User: The target is GldH, a gliding motility lipoprotein from Bacteroidota, and the binder is a 92-residue minibinder.

Target sequence: MYFQYATLPENGWNKDSTLGFDFQIDDTAVSYNVTLNSRNTSDYPYQNLWLFLKQSQPDSIIKNDTINYYLADDYGKWLGSGIGSLYQMPVLWQQNMKFPKSGKYHIAIGHGMRDSILIGITEIGLKIEKVKP

Starting binder: SEDEEIEKELEKFPFKNPSEDQYRDMIISYKFARWLKRKGVKDEDLDDKKIKKYFKKFAKKYPKDAKFYLKHQAKGPKSDDLYFFIAYVLNQ

This is the structural model for those sequences.
């Protein structure tokens, strides 16, 4: 199981900055669930968060994906669970996926919001776990 | 219909946890971006003022969509689907 958080700077998340996650896959026959987790303060100004995800595979093959990730409802109520002054929201990004090659993978995550510096996101987490029957 | 075409295009984007009204905003945002592209508008030429001007013209062509979008955006914090889809569609 892989589960790591990347912390964003106190002054905000630069649109040109990516958060990097490195992990090892040894078994290409096993299915995995890949979960993203966001943590935000109540200062986050949007209902949603657009994320750009760039996966680098062991043979330098690159896959890109884009997610629209809703953190609040129509009225601004946070959908995630509270942890002190933070709200966290897990999202299943990939379900029952198999990795095509064994080896070292890298996932880079950037934001797709219009802001050059996005305030209110404190952490992004990536969890990769084997699917059990 | 145009809405059905857009719904099919939105399948390319895994969206997580939208309400029905948030999803409709995504459709309208994408429709506005398509309308800008048909008018030959370039992403690099846009700023917030020009987007507001174009949205007023869009509202004349799509009055029901524009009315819903503006009413929904007045409820609370905004979504950023409009600007995302403008950048996406105009750079295709």
């Amino acid at each position: 199981m892989y589960f790591q958080y990347a912390t964003l700077p106190e002054n905000g998340w630069n649109k040109d900055s990516t958060l990097g996650f490195d992990f090892q896959i040894d078994d290409t026959a096993v299915s995995y669930n890949v979960t993203l987790n966001s943590r935000n303060t109540s200062d986050y100004p949007y209902q949603n968060l657009w994320l750009f995800l760039k996966q680098s595979q062991p043979d330098s093959i690159i896959k890109n994906d884009t997610i629209n990730y809703y953190l609040a409802d129509d009225y601004g109520k946070w959908l995630g669970s509270g942890i002190g002054s933070l709200y966290q929201m897990p999202v299943l990004w990939q379900q029952n996926m198999k990795f095509p090659k064994s080896g070292k993978y890298h996932i880079a995550i950037g934001h797709g919001m219009r802001d050059s510096i996005l305030i209110g996101i404190t952490e992004i987490g990536l969890k990769i776990e084997k699917v059990k029957p | 219909s145009e809405d059905e075409e857009i719904e099919k295009e939105l399948e390319k984007f895994p969206f997580k946890n939208p309400s029905e009204d948030q999803y409709r905003d995504m459709i309208i945002s994408y429709k506005f971006a398509r309308w800008l592209k048909r008018k030959g508008v370039k992403d690099e030429d846009l700023d917030d003022k020009k987007i507001k001007k174009y949205f007023k013209k869009f509202a004349k062509k799509y009055p029901k969509d524009a009315k819903f979008y503006l009413k929904h955006q007045a409820k609370g914090p905004k979504s950023d689907d409009l600007y995302f889809f403008i950048a996406y569609v105009l750079n295709q």

Where is the site?

Reply: It spans target strands carrying W50, F52, the stretch from T66 to Y70, V91 and W93, plus loops carrying Q47, D74 and R114. All structures and binding effects here are computed predictions, not experimental measurements. Each mutant is built on and compared with the baseline, the best design so far.

User: What does the binder substitution K16F do?

Reply: K16, in a binder loop, pairs its backbone with target N68 and Y70, touches V91 and hydrogen-bonds to the L92 backbone. Predicted affinity increases greatly, and K16F becomes the baseline. Phenylalanine gives up the L92 bond but keeps the pairing and rests against target I67, V91 and W93. That hydrophobic patch probably suits a ring better than a charged amine.

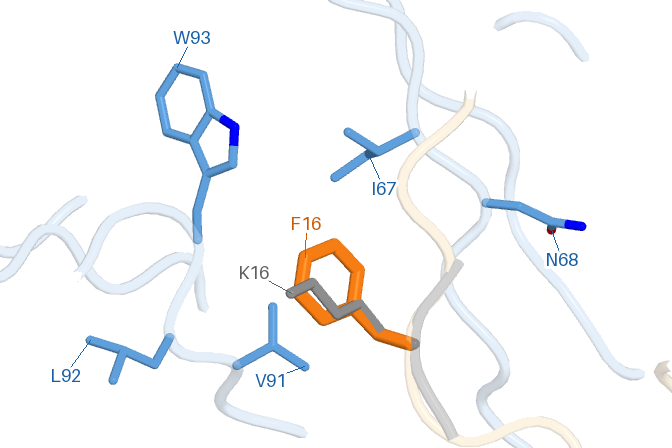
K16F near target I67, V91 and W93, with the old side chain gray, the new one orange and target residues blue. Only one of the repeated predictions is pictured each time, with dashes for its possible hydrogen bonds; the description keeps to bonds found in a majority of the models.

User: What about K78Q+F85N?

Reply: The binder's loop residue K78 makes a backbone hydrogen bond with target Q47, and its F85, in helix 5, leans on target W50. This mutant scores far below the baseline. Glutamine keeps the backbone bond, while asparagine finds no lasting contact. Lost aromatic packing is a plausible cause, though either substitution could contribute.

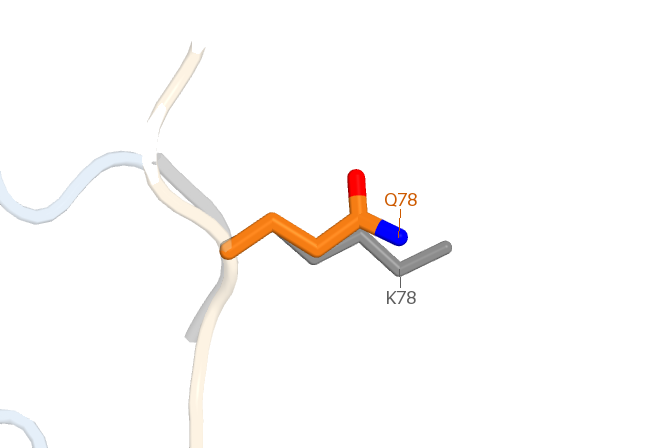
Close-up of the binder substitution K78Q.

User: And F16K+S19T?

Reply: Binder F16 covers the hydrophobic patch, and S19, in the same loop, hydrogen-bonds to target D74. Predicted affinity is much lower. The mutant cannot be placed reliably on the target, so its contacts are unknown. Restoring lysine presumably surrenders the earlier gain, and threonine's share is unclear.

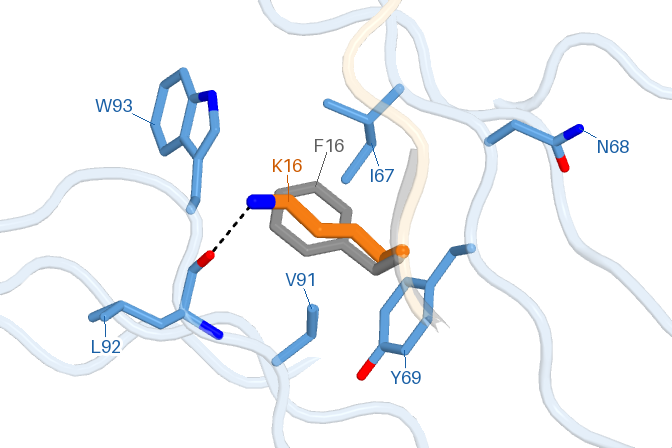
F16K beside target I67, V91, L92 and W93.

User: How does Q22L fare?

Reply: Q22, in binder helix 2, hydrogen-bonds to target Q47 and the A72 backbone while touching Y70 and D74. Predicted affinity decreases. Leucine still touches Y70 and D74 but cannot form either bond, which suggests that the amide's polarity matters here as well as its bulk.

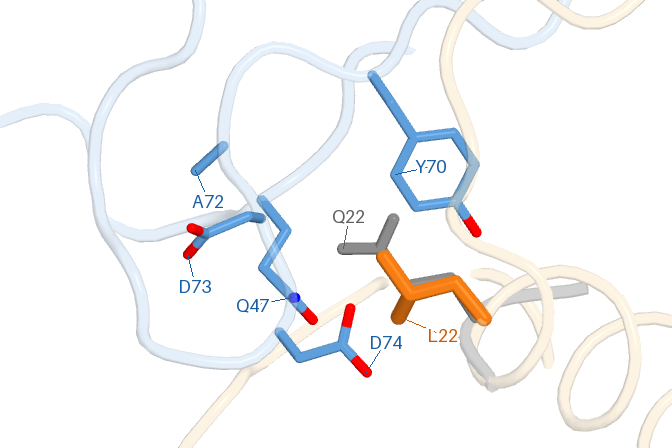
Q22L among target Q47, Y70, A72 and D74.

User: What happens with F16Y+D81H?

Reply: Binder F16 lies against target I67, V91 and W93, while D81, in binder helix 5, hydrogen-bonds to target N48, W50, N68 and Y70. The pair is predicted to be deleterious. Tyrosine contacts target Y69 in place of W93, and histidine keeps the bonds to W50 and Y70 only. The imidazole may fit this polar cluster poorly, but the effects are not separated.

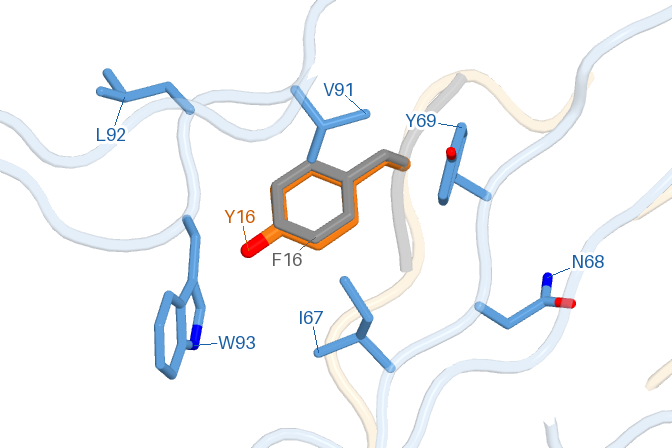
F16Y with target I67, Y69, V91 and W93.

User: What about H72L+F85L?

Reply: H72, in binder helix 4, hydrogen-bonds to target D74, and binder F85 meets target W50. Predicted affinity decreases sharply. Each leucine still touches the same partner, but the hydrogen bond disappears. That loss, a poorer aliphatic fit against tryptophan, or both could be responsible.

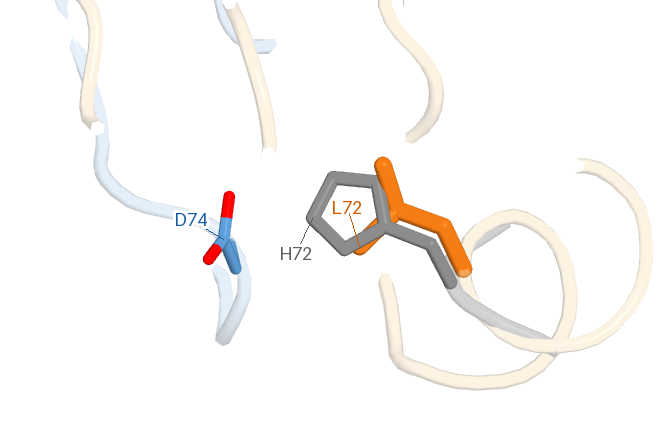
H72L next to target D74.

User: And K78L?

Reply: Binder K78 holds target Q47 through its backbone. The substitution is predicted to be strongly damaging. Leucine preserves that bond, yet binder Q22 and H72 lose their contacts with target D74. The effect may be indirect, since the contact at position 78 does not explain it.

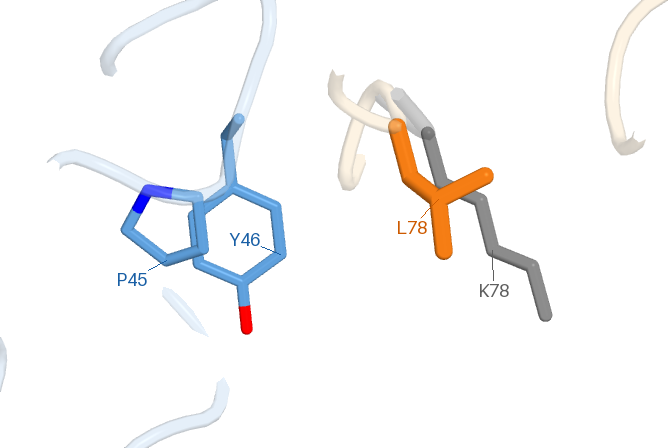
K78L near target P45 and Y46.

User: What does K78H do?

Reply: It replaces the same lysine, with its backbone bond to target Q47. This substitution is predicted to be neutral, and the baseline stays K16F. The bond persists, as do the contacts elsewhere. A full positive charge therefore seems unnecessary, given that histidine is mostly uncharged.

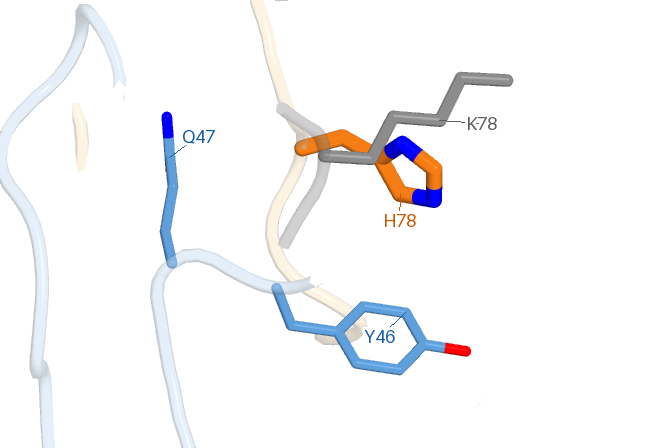
K78H near target Y46 and Q47.

User: How about F16S+P77T?

Reply: Binder F16 occupies the hydrophobic patch, and P77, in a binder loop, touches target G76 and bonds to Q47 through its backbone. Predicted affinity is far lower. Serine contacts target Y69 and V91 but misses I67 and W93, while threonine touches Q47 without the bond. Reduced hydrophobic cover and a looser loop are both plausible causes.

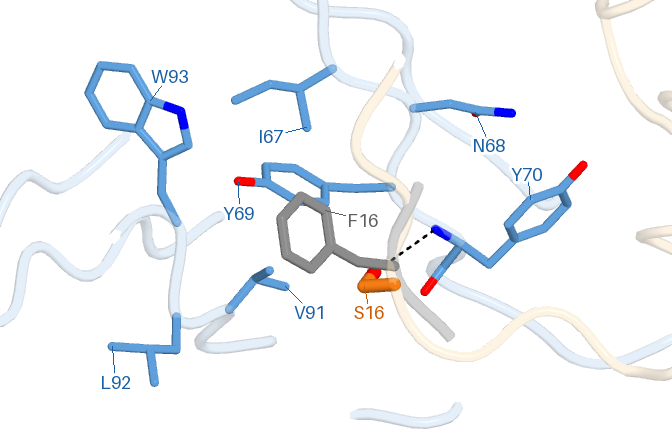
F16S with target I67, Y69, V91 and W93.

User: What is the effect of Y83K?

Reply: Y83, in binder helix 5, lies along target R114 and hydrogen-bonds to it. The mutant scores far below the baseline. Lysine still touches R114 but makes no bond, and binder D48 loses its salt bridge to that arginine. Placing one positive charge beside another probably unsettles this edge of the site.

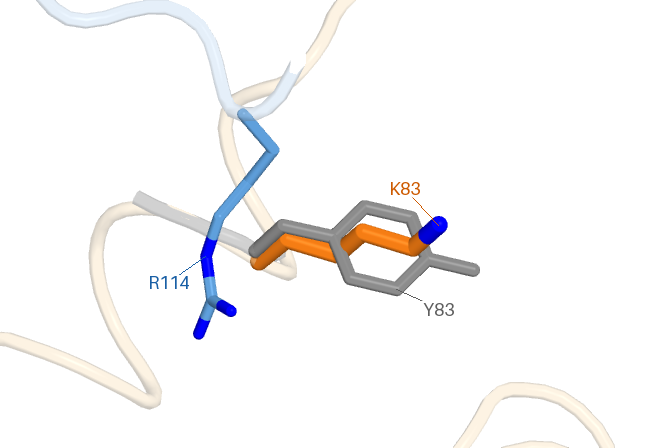
Y83K beside target R114.

User: And F15Q+D81N?

Reply: Binder loop residue F15 only grazes target N68, and binder D81 bonds to target N48, W50, N68 and Y70. Predicted affinity is higher, so the baseline becomes F15Q+K16F+D81N. Glutamine hydrogen-bonds to N68, asparagine retains all of aspartate's partners, and the backbone of binder D80 gains a bond to target W50. The added bonds may help, and a neutral amide may be easier to bury than a carboxylate, but neither substitution can be credited alone.

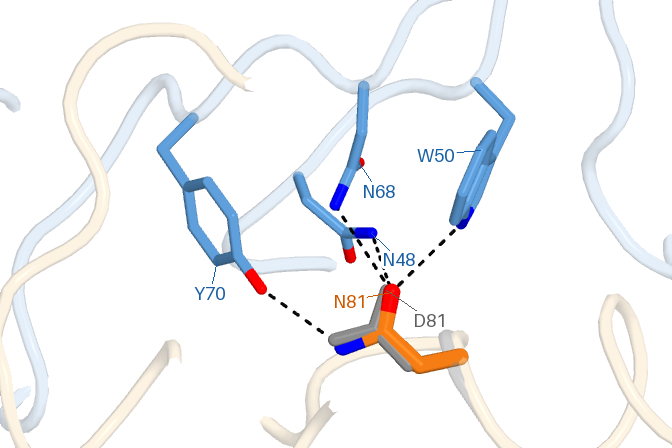
D81N among target N48, W50, N68 and Y70.

User: What about S19K+Y83E?

Reply: Binder S19 bonds to target D74, and binder Y83 rests on target R114. Predicted affinity decreases steeply. Glutamate forms a salt bridge with R114, but lysine has no stable partner, and binder P14 and Q15 lose their bonds to target N68. Disturbing that loop may outweigh the salt bridge, or the tyrosine ring itself may be missed.

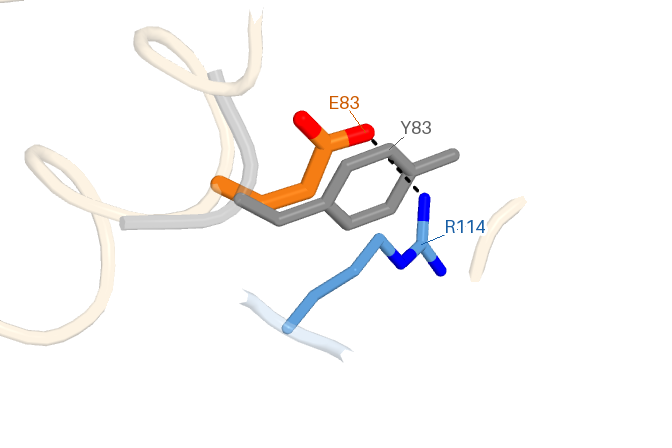
Y83E beside target R114.

User: How does F13I+F16K compare?

Reply: Binder loop residue F13 touches target W50 and T66, while binder F16 now contacts target I67, Y69, V91 and W93. The mutant scores below the baseline. Isoleucine keeps the same partners, whereas lysine trades W93 for a bond to the target's L92 backbone, and binder N81 loses its bond to target N68. Removing the ring at 16 is a likely contributor, given K16F alone.

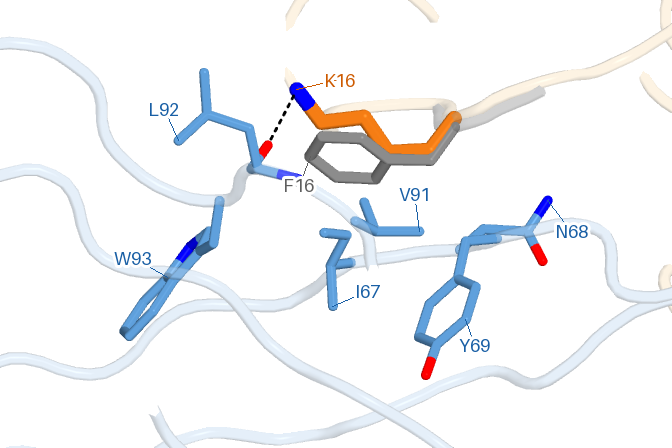
F16K near target I67, Y69, V91, L92 and W93.

User: And F16I+S19I?

Reply: These replace the binder's ring on the hydrophobic patch and its hydroxyl bonded to target D74. Together they are predicted to be highly deleterious. Binder I16 keeps the backbone pairing but no longer reaches target I67 or W93, and binder I19 touches target D73 without bonding to D74. Hydrophobicity alone seems not to replace the ring's reach and the hydroxyl's bond.

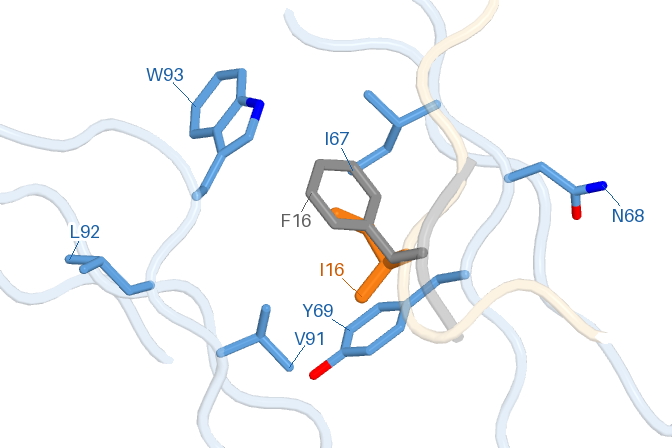
F16I with target I67, Y69, V91 and W93.

User: What does D80W do?

Reply: D80, in a binder loop, touches target Y46 and R114, and its backbone bonds to N48 and W50. Tryptophan is predicted to be tolerated, scoring about level with the baseline, and is not carried forward. It keeps those contacts and adds target M113. This position probably works largely through its backbone.

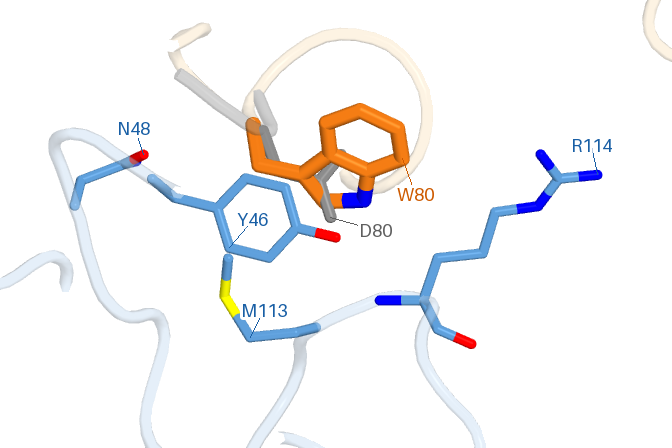
D80W among target Y46, N48, M113 and R114.

User: How about H72K?

Reply: Binder H72 touches target D74 and hydrogen-bonds to it. Predicted affinity is essentially unchanged, so the baseline keeps histidine. Lysine makes a salt bridge with D74 and a hydrogen bond to target Q47, apparently exchanging one polar arrangement for a comparable one.

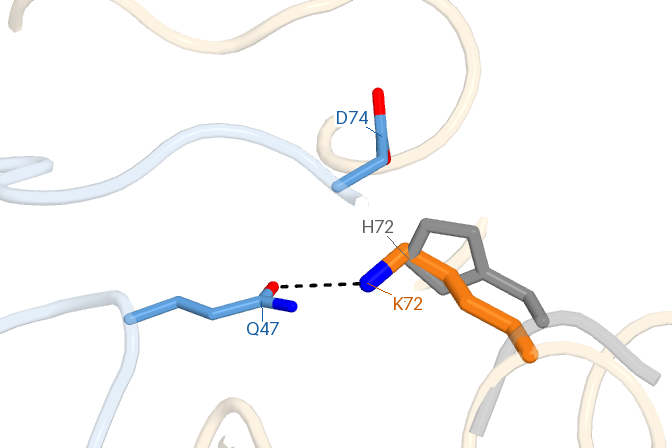
H72K near target Q47 and D74.

User: And S19Y+D80F?

Reply: Binder S19 bonds to target D74, and the backbone of binder D80 bonds to target N48 and W50. Predicted affinity is much lower. Tyrosine makes no persistent contact, and phenylalanine touches target W50, M113 and R114 but loses the backbone bond to W50. Binder P14 and Q15 also lose their bonds to target N68. Since position 80 accepts tryptophan, S19Y is the likelier cause, though it is not isolated.

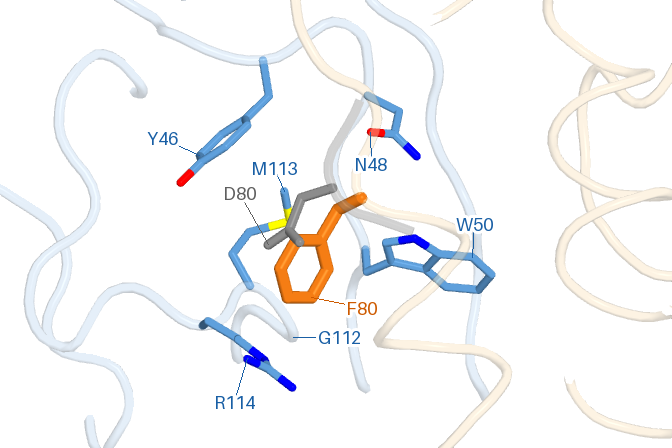
D80F with target N48, W50, M113 and R114.

User: Which design ranks highest overall?

Reply: F15Q+K16F+D81N, which has a confidently modelled interface and far higher predicted affinity than the start.

Its sequence: SEDEEIEKELEKFPQFNPSEDQYRDMIISYKFARWLKRKGVKDEDLDDKKIKKYFKKFAKKYPKDAKFYLKHQAKGPKSDNLYFFIAYVLNQ

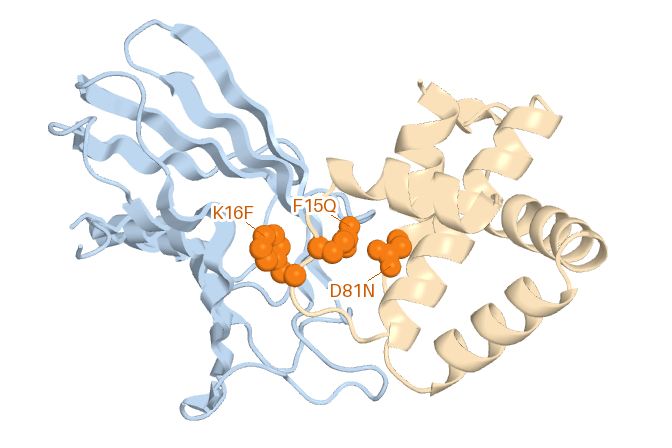
The whole final complex, with the target pale blue, the binder pale orange and side chains that differ from the start as orange spheres.

User: What does this target want from a binder?

Reply: The predictions favor a binder loop whose backbone pairs with target N68 and Y70, with phenylalanine at binder position 16 covering target I67, V91 and W93. The best design also surrounds target W50 with phenylalanines at binder positions 13, 84 and 85.

Around these, they favor amides at binder positions 15 and 81, taken together, for target N68 and its neighbors, and glutamine at 22 for target Q47 and A72. Target D74 appears best served by serine at binder position 19 and histidine or lysine at 72, and target R114 by tyrosine at 83. Binder position 80 accepts aspartate or tryptophan, and 78 lysine or histidine.

In the binder, the predictions argue against leucine at 22 or 78 and lysine at 16 or 83. Replacing S19 or F85 also looks risky, although that evidence comes only from paired substitutions.